The target was PTS sugar transporter subunit IIB from Bacillales.

Target sequence: MKILLCCAAGMSTSLLVRKLQSLVSKEKKGYVIQAMDQDSAEVHLKNFDVVLIGPQIRYTLPRLKKIGESYEIPVEVINPTDYGRNNVEAILAFAEQLFSKKQEKLD

Starting nanobody, numbered sequentially along the chain: EVQLVESGGGLVQAGGSLRLSCAASGFTVSDNLMGWYRQAPGKQRVVVASINNNGFPLYSNSVKGRFTISRDNAKNTVYLQMNSLKPEDTAVYYCAKEDKNIISSSDAFVDYWGQGTQVTVSS

Backbone model:
């Protein structure tokens, strides 16, 4: 599974990305995780399976979700509490849930 | 001390190929987000290709299908294979180590730059 994290650049985002990558490695899931700003995400969204939007830029959801729909890629905003607390277990589970729903629709 | 040293630039006819190399020292390429940028005369420096710590490559729309980013972890080196070159590919090409493993539309978040290597594509 390839996860795009669309977020505002900054120190808190870097820590979240590092913790999420570490969790994926620890659980031996082999997922790809890449963070981007919203402009880069628009260009590269089609290369991913799931797109998670940081709550600070939730205003981008309508635009990015429309693009994701054309590629059948789920795009959703991360729960602000999970994001702010770096609850990477919950964030990863959310991504996995979105991916599962995608697979149900394609069956 | 972090250093990035690009090589492989030059003059080539349209339709030709070049392979750029970026020898890195002072850090491990495979632990980082690495990129190739280019700057045409009078233009902003823009990302062409990137490769992350997972080895996952991304390309700008203008080079997708023609350029390939890769790396050799044993040599701590990043490559850009450029095929089907066009005059609009004429630019100075820069190797970059990205700050914080976040892909940004702005080059202001690049941690370290190489000196650049000129690529000139003639018609």
């Amino acid at each position: 599974m390839k996860i795009l994290l669309c977020c505002a650049a900054g120190m808190s985002t870097s820590l979240l990305v590092r913790k999420l990558q570490s969790l994926v490695s620890k659980e031996k899931k082999g997922y790809v995780i890449q963070a981007m700003d919203q402009d880069s995400a628009e260009v590269h969204l089609k290369n991913f399976d799931v797109v998670l939007i940081g709550p600070q830029i939730r205003y981008t959801l309508p635009r990015l979700k429309k693009i994701g729909e054309s590629y059948e890629i789920p795009v959703e905003v991360i729960n602000p509490t999970d994001y702010g607390r770096n609850n990477v277990e919950a964030i990863l589970a959310f991504a996995e849930q979105l991916f599962s729903k995608k697979q149900e629709k394609l069956d | 001390e972090v250093q990035l040293v690009e090589s492989g630039g030059g003059l080539v006819q349209a339709g030709g190929s070049l392979r750029l190399s970026c020898a890195a020292s002072g850090f491990t390429v495979s632990d980082n987000l690495m990129g190739w940028y280019r700057q045409a005369p009078g233009k902003q420096r823009v990302v062409v290709a990137s490769i992350n710590n997972n080895g996952f490559p991304l390309y700008s729309n203008s080079v997708k299908g023609r350029f390939t980013i890769s790396r050799d972890n044993a040599k701590n080196t990043v490559y850009l294979q450029m095929n089907s070159l066009k005059p609009e590919d004429t630019a100075v090409y820069y190797c970059a180590k990205e700050d914080k493993n976040i892909i940004s539309s702005s080059d202001a978040f690049v941690d370290y730059w190489g000196q650049g290597t000129q690529v000139t594509v003639s018609s």

All structures and binding effects were predicted computationally, not measured.

## Trial 1: CDR2 substitutions

N52T+F56L+L58I ranked far lower than its parent, the starting design. In the parent, N52 hydrogen-bonded to target Q34, while F56 and L58 covered a patch around target F48. The variant could not be placed reliably, so its contacts offered no explanation.

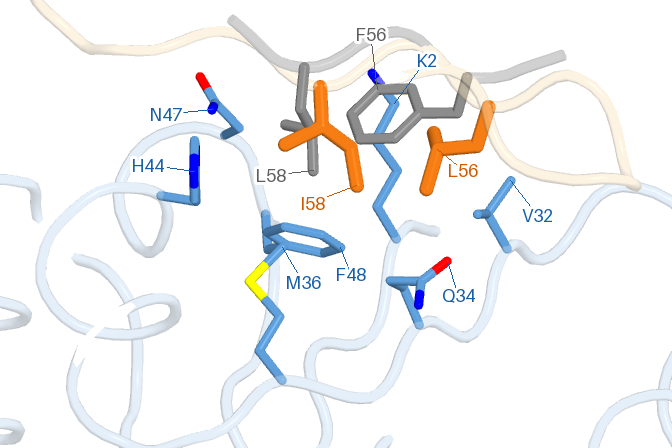
L58I and F56L near target V32, H44 and F48, with old side chains gray, new ones orange and target residues blue. The close-ups each come from a single predicted structure, whose polar contacts are dashed; some don't hold up in repeat predictions, and the text doesn't count them.

## Trial 2: Smaller side chains

N54A+K100G raised predicted affinity and became the parent. Both edits reduced packing, against target V32 and S14 respectively, but binder N52 gained a hydrogen bond to the target's I33 backbone. Smaller residues may have let the loops settle differently, although neither edit was tested alone.

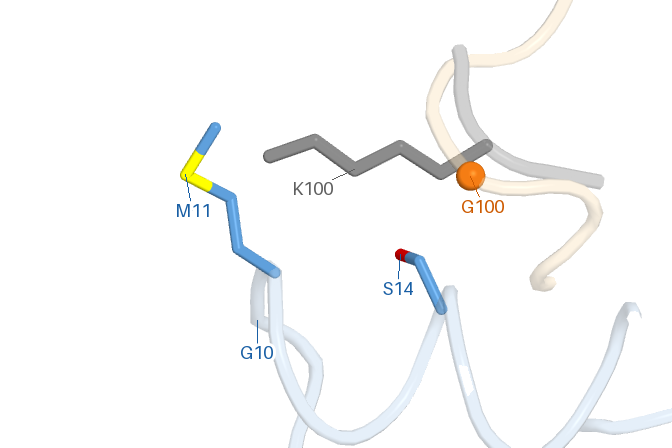
K100G beside target G10, M11 and S14.

## Trial 3: Glutamine at 54

With A54Q+A108K+V110I, predicted affinity rose, and all three edits were carried forward. Whereas A54 had only grazed target V32, Q54 lay against target Q21 and hydrogen-bonded to the backbone of Y31 and I33. Positions 108 and 110 made no lasting target contact, making glutamine the likeliest, though unproven, contributor. Elsewhere, binder G100 and I102 gained contacts with target S14 and A9 respectively, while binder N101 lost its bond to Q21.

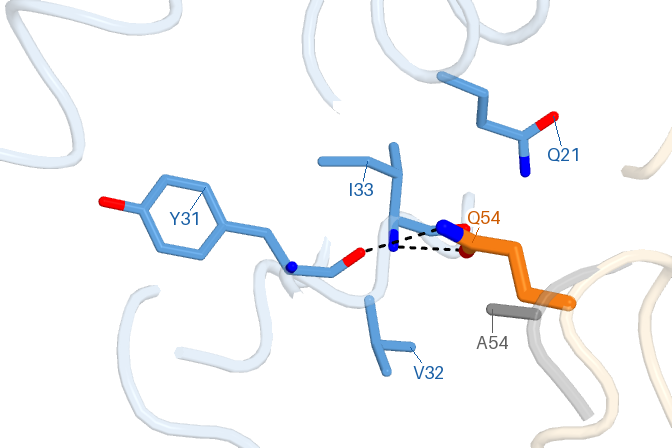
A54Q with target Q21, Y31, V32 and I33.

## Trial 4: Leucine at 54

Predicted affinity fell sharply with Q54L+G100N. Position 100 kept its backbone bond to target S14, but L54 merely rested against target V32. Leucine lacks glutamine's amide, so losing the bonds to the target's Y31 and I33 backbone was a plausible cause.

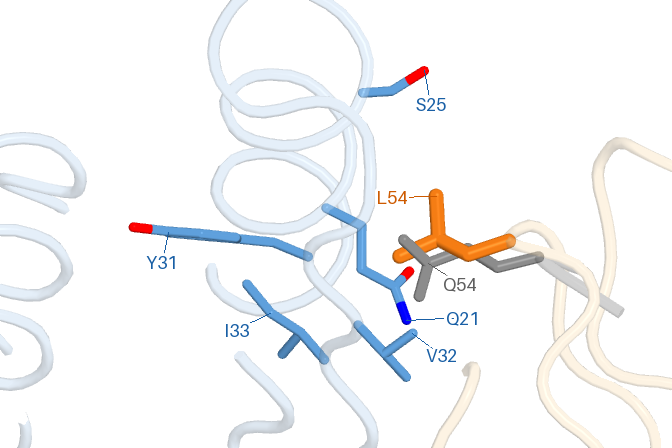
Q54L among target Q21, Y31, V32 and I33.

## Trial 5: Positions 53, 103 and 105

N53Y+I103S+S105E ranked far below the parent. The edits replaced residues that had hydrogen-bonded to target Q21, packed against target Q34 and M36, and bonded to target D37, respectively. Glutamate near D37 might have been repelled, but no dependable arrangement of the complex emerged to support this.

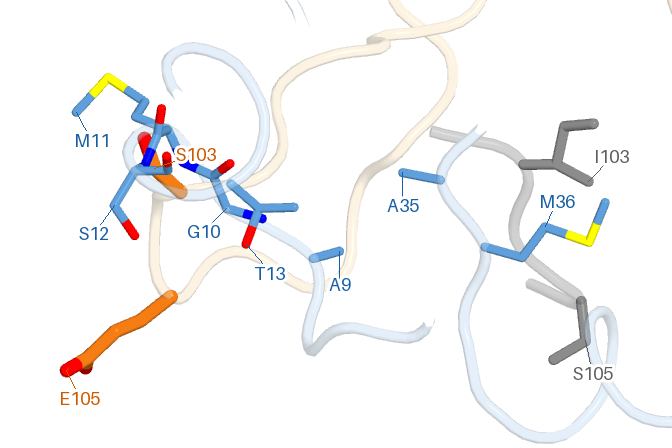
I103S and S105E overlaid on the parent's pose, near target A9, A35 and M36.

## Trial 6: Valine and arginine in CDR3

I102V+S105R left predicted affinity essentially unchanged, and the parent was retained. V102 preserved the packing against target A9, T13, A35 and M36. R105 exchanged serine's side-chain bond to target D37 for packing against D39 and S40, while its backbone bonds persisted, suggesting that the hydroxyl was dispensable.

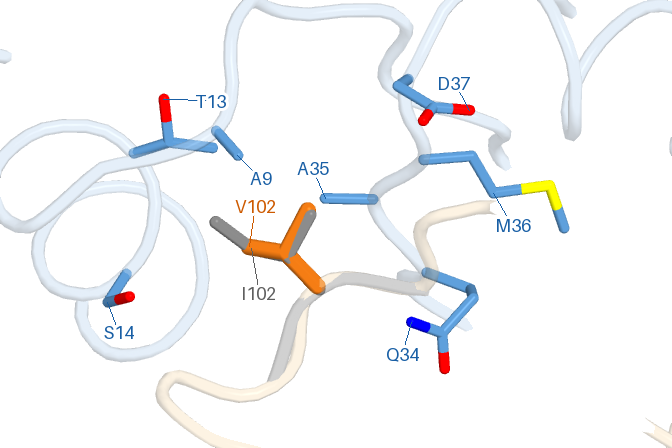
I102V with target A9, T13, A35 and M36.

## Trial 7: Tyrosines at 56 and 58

F56Y+L58Y produced a large fall in predicted affinity. Y56 gained a hydrogen bond to target K2 but lost target F48, and Y58 shifted from target H44 and N47 toward Q34 and M36. Binder N52 also lost its bond to the target's I33 backbone. The larger, more polar side chains apparently fitted this patch poorly as a pair.

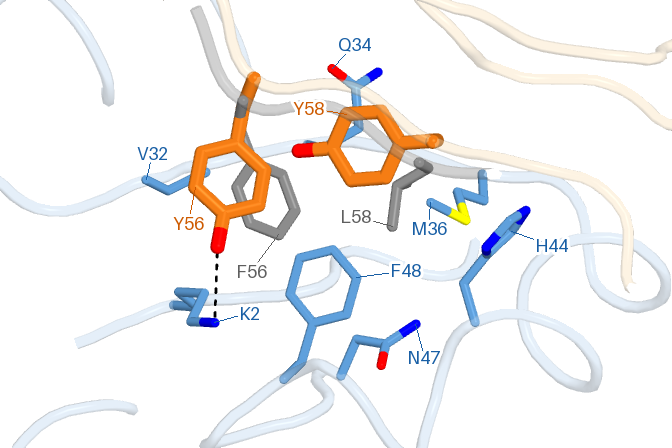
F56Y and L58Y near target K2, Q34, M36 and F48.

## Trial 8: Positions 33 and 104

L33I+S104N ranked level with the parent and was not adopted. Position 33 remained marginal to target Q34. N104 lost serine's hydrogen bond to target D37 and only brushed the surface, implying that this bond contributed little.

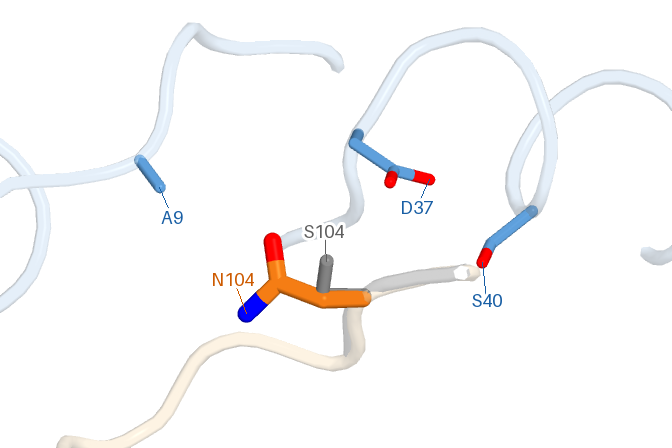
S104N beside target A9, D37 and S40.

## Trial 9: Positions 54 and 103

Q54E+I103F lowered predicted affinity greatly. Glutamate, lacking glutamine's hydrogen-bond donor, lost the bonds to the target's Y31 and I33 backbone. F103 kept its main-chain pairing but packed toward target S40 and H44 instead of Q34, and binder S105 lost its bonds to target D37. Either edit could have been responsible.

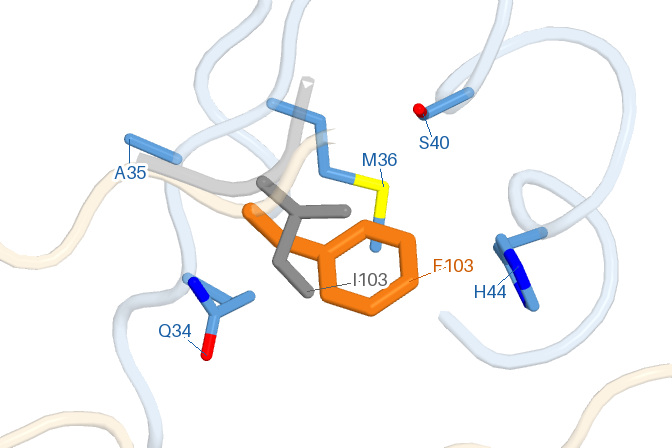
I103F with target Q34, M36, S40 and H44.

## Trial 10: Positions 52, 101 and 109

The N52T+N101F+F109D variant ranked lower. T52 still touched target Q34 but no longer hydrogen-bonded to it or to I33, and D109 largely relinquished target A9. F101 added packing against target V17 and R18, which apparently did not offset these losses.

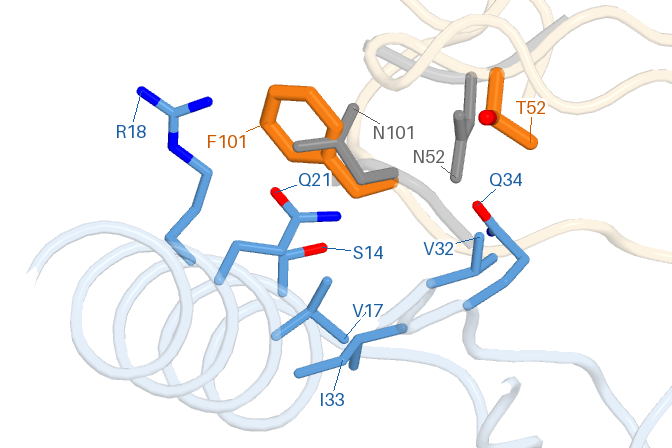
N101F and N52T near target V17, R18, I33 and Q34.

## Trial 11: Phenylalanine at 54

Predicted affinity fell with Q54F+Y59S. F54 lay against target Q21, V24 and V32 without glutamine's bonds to the target backbone, while position 59 stayed peripheral. As with leucine, hydrophobic contact seemed a poor substitute for those bonds, although the edit was not isolated.

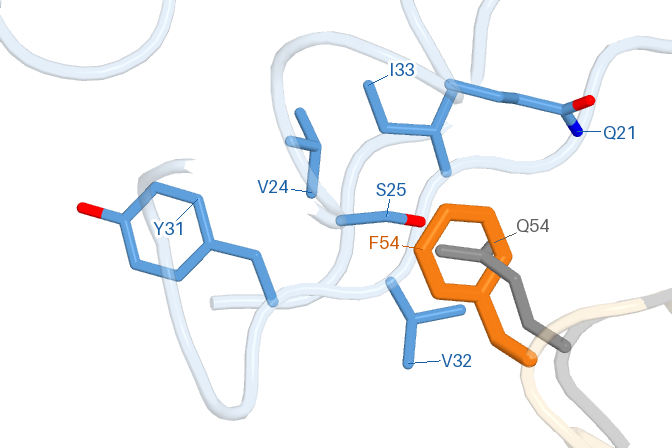
Q54F among target Q21, V24 and V32.

## Trial 12: Tyrosine at 98

E98Y alone ranked higher and became the parent. Neither residue made sustained contact with the target. Nearby, binder N101 gained packing against target V17, and binder G100 lost its backbone bond to target S14. An indirect effect on CDR3 conformation was possible, but the contacts did not establish one.

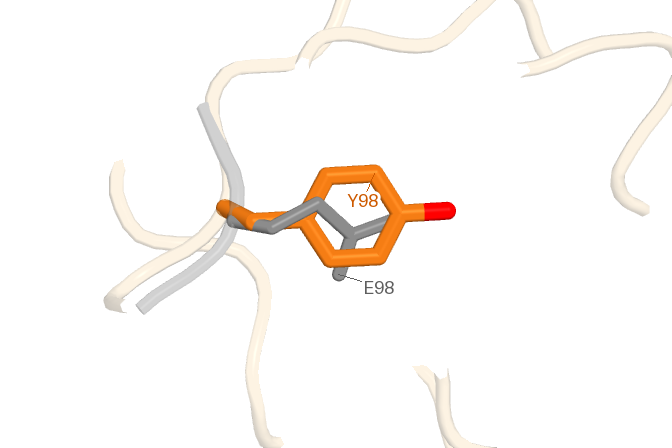
E98Y, with no target residue close enough to be drawn.

## Trial 13: Trimming CDR3

D99A+N101G+I110V made no appreciable difference to predicted affinity, so the parent stayed. G101 lost asparagine's contacts with target S14 and V17 but kept the backbone bond to Q34, which may have mattered more. Positions 99 and 110 remained without steady target contacts.

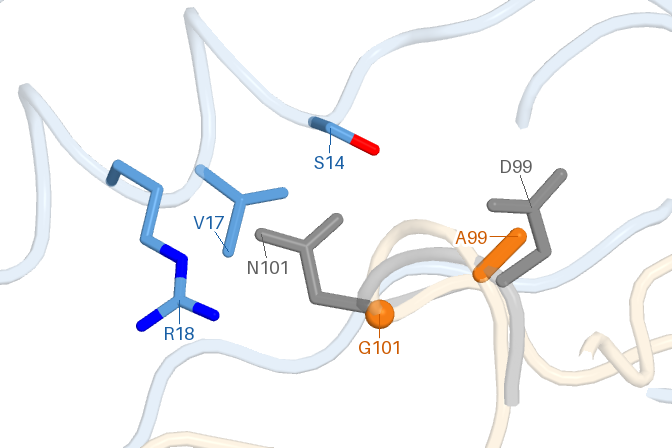
N101G and D99A near target S14, V17 and R18.

## Trial 14: Glycine at 104

S104G ranked about the same as the parent and was not kept. It removed the hydroxyl that had bonded to target D37, supporting the inference from S104N that this bond was expendable.

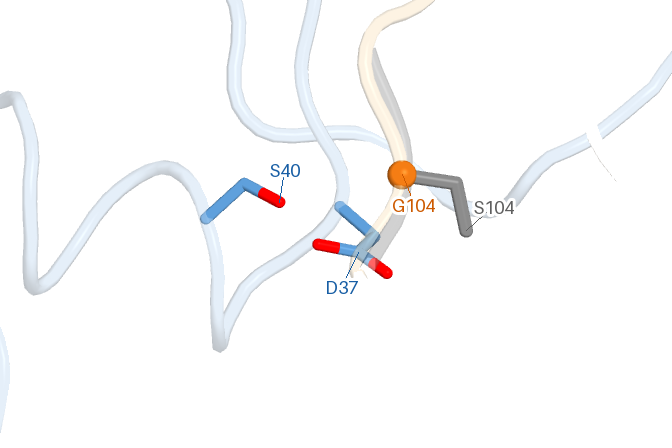
S104G beside target D37 and S40.

## Trial 15: Positions 33, 103 and 105

Predicted affinity held steady with L33I+I103V+S105D, leaving the parent in place. I33 stayed peripheral, and V103 retained packing against target Q34 and M36 and main-chain pairing with A35. Both V103 and D105 lost their bonds to target D37, and binder N52 its bond to target I33. A new bond from D105 to target H44 may have helped compensate.

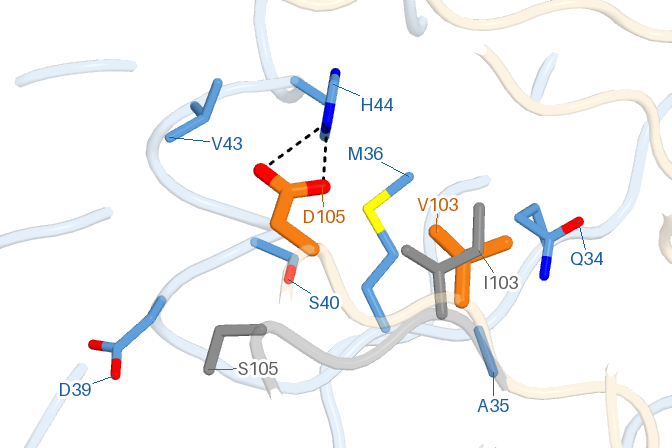
I103V and S105D with target A35, M36, S40 and H44.

## Trial 16: Tyrosine at 52

N52Y on its own ranked far lower. Tyrosine abandoned asparagine's bonds to target I33 and Q34 and engaged target Q21, which binder N53 and Q54 ceased to contact. The ring was probably too large for this site and disrupted the neighbouring polar network.

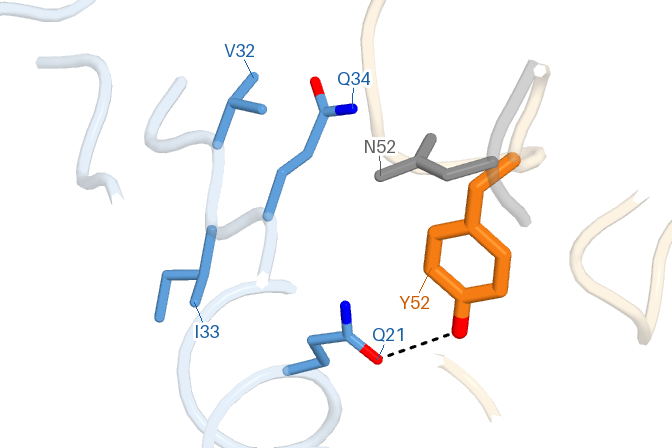
N52Y near target Q21, I33 and Q34.

## Trial 17: Positions 58 and 109

L58V+F109Y ranked alongside the parent and was not carried forward. V58 kept target H44 and exchanged N47 and F48 for M36, while Y109 lay against target A9 as phenylalanine had. Both sites appeared to accept conservative replacement.

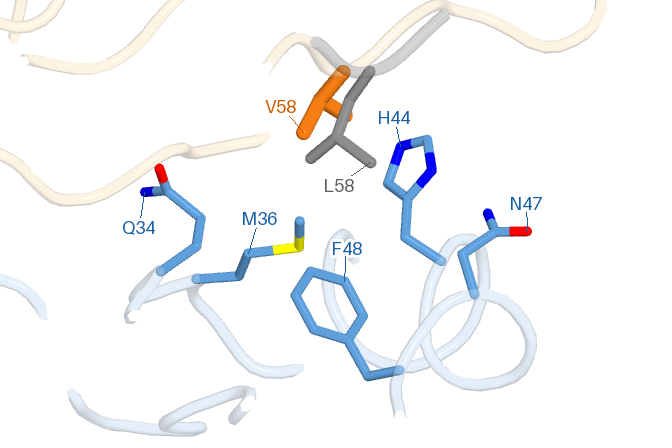
L58V among target M36, H44, N47 and F48.

## The final design and the target's preferences

The best design came from trial 12. It carried N54Q+E98Y+K100G+A108K+V110I relative to the starting design and ranked far above it, with a confidently predicted interface.

Final sequence: EVQLVESGGGLVQAGGSLRLSCAASGFTVSDNLMGWYRQAPGKQRVVVASINNQGFPLYSNSVKGRFTISRDNAKNTVYLQMNSLKPEDTAVYYCAKYDGNIISSSDKFIDYWGQGTQVTVSS

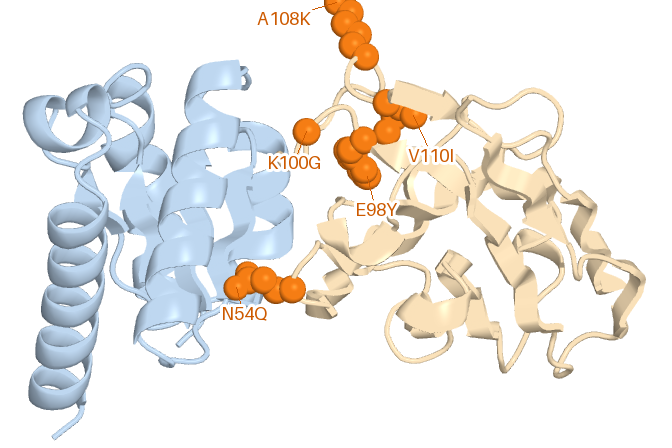
The final complex, with the target pale blue, the binder pale orange and side chains differing from the start as orange spheres.

The predictions favoured a binder that engaged the target's Y31–D37 strand region with both CDR2 and CDR3. In CDR2, they favoured a compact amide at 52, bonding to target I33 and Q34, and glutamine at 54, reaching the Y31 and I33 backbone. Phenylalanine at 56 and an aliphatic residue at 58, leucine or valine, suited the surface around target F48 and H44.

In CDR3, they favoured branched hydrophobic residues, isoleucine or valine, at 102 and 103 against target M36, supported by backbone bonds from binder positions 101, 103 and 105. Side chains at 101, 104 and 105 tolerated considerable change. Tyrosine at 98 raised predicted affinity without steady target contact, whereas glycine at 100 was favoured only as part of a combined edit.

The clearest feature to avoid was a bulky ring at 52. Evidence from combined edits also weighed against leucine, phenylalanine or glutamate at 54, paired tyrosines at 56 and 58, and serine or phenylalanine at 103.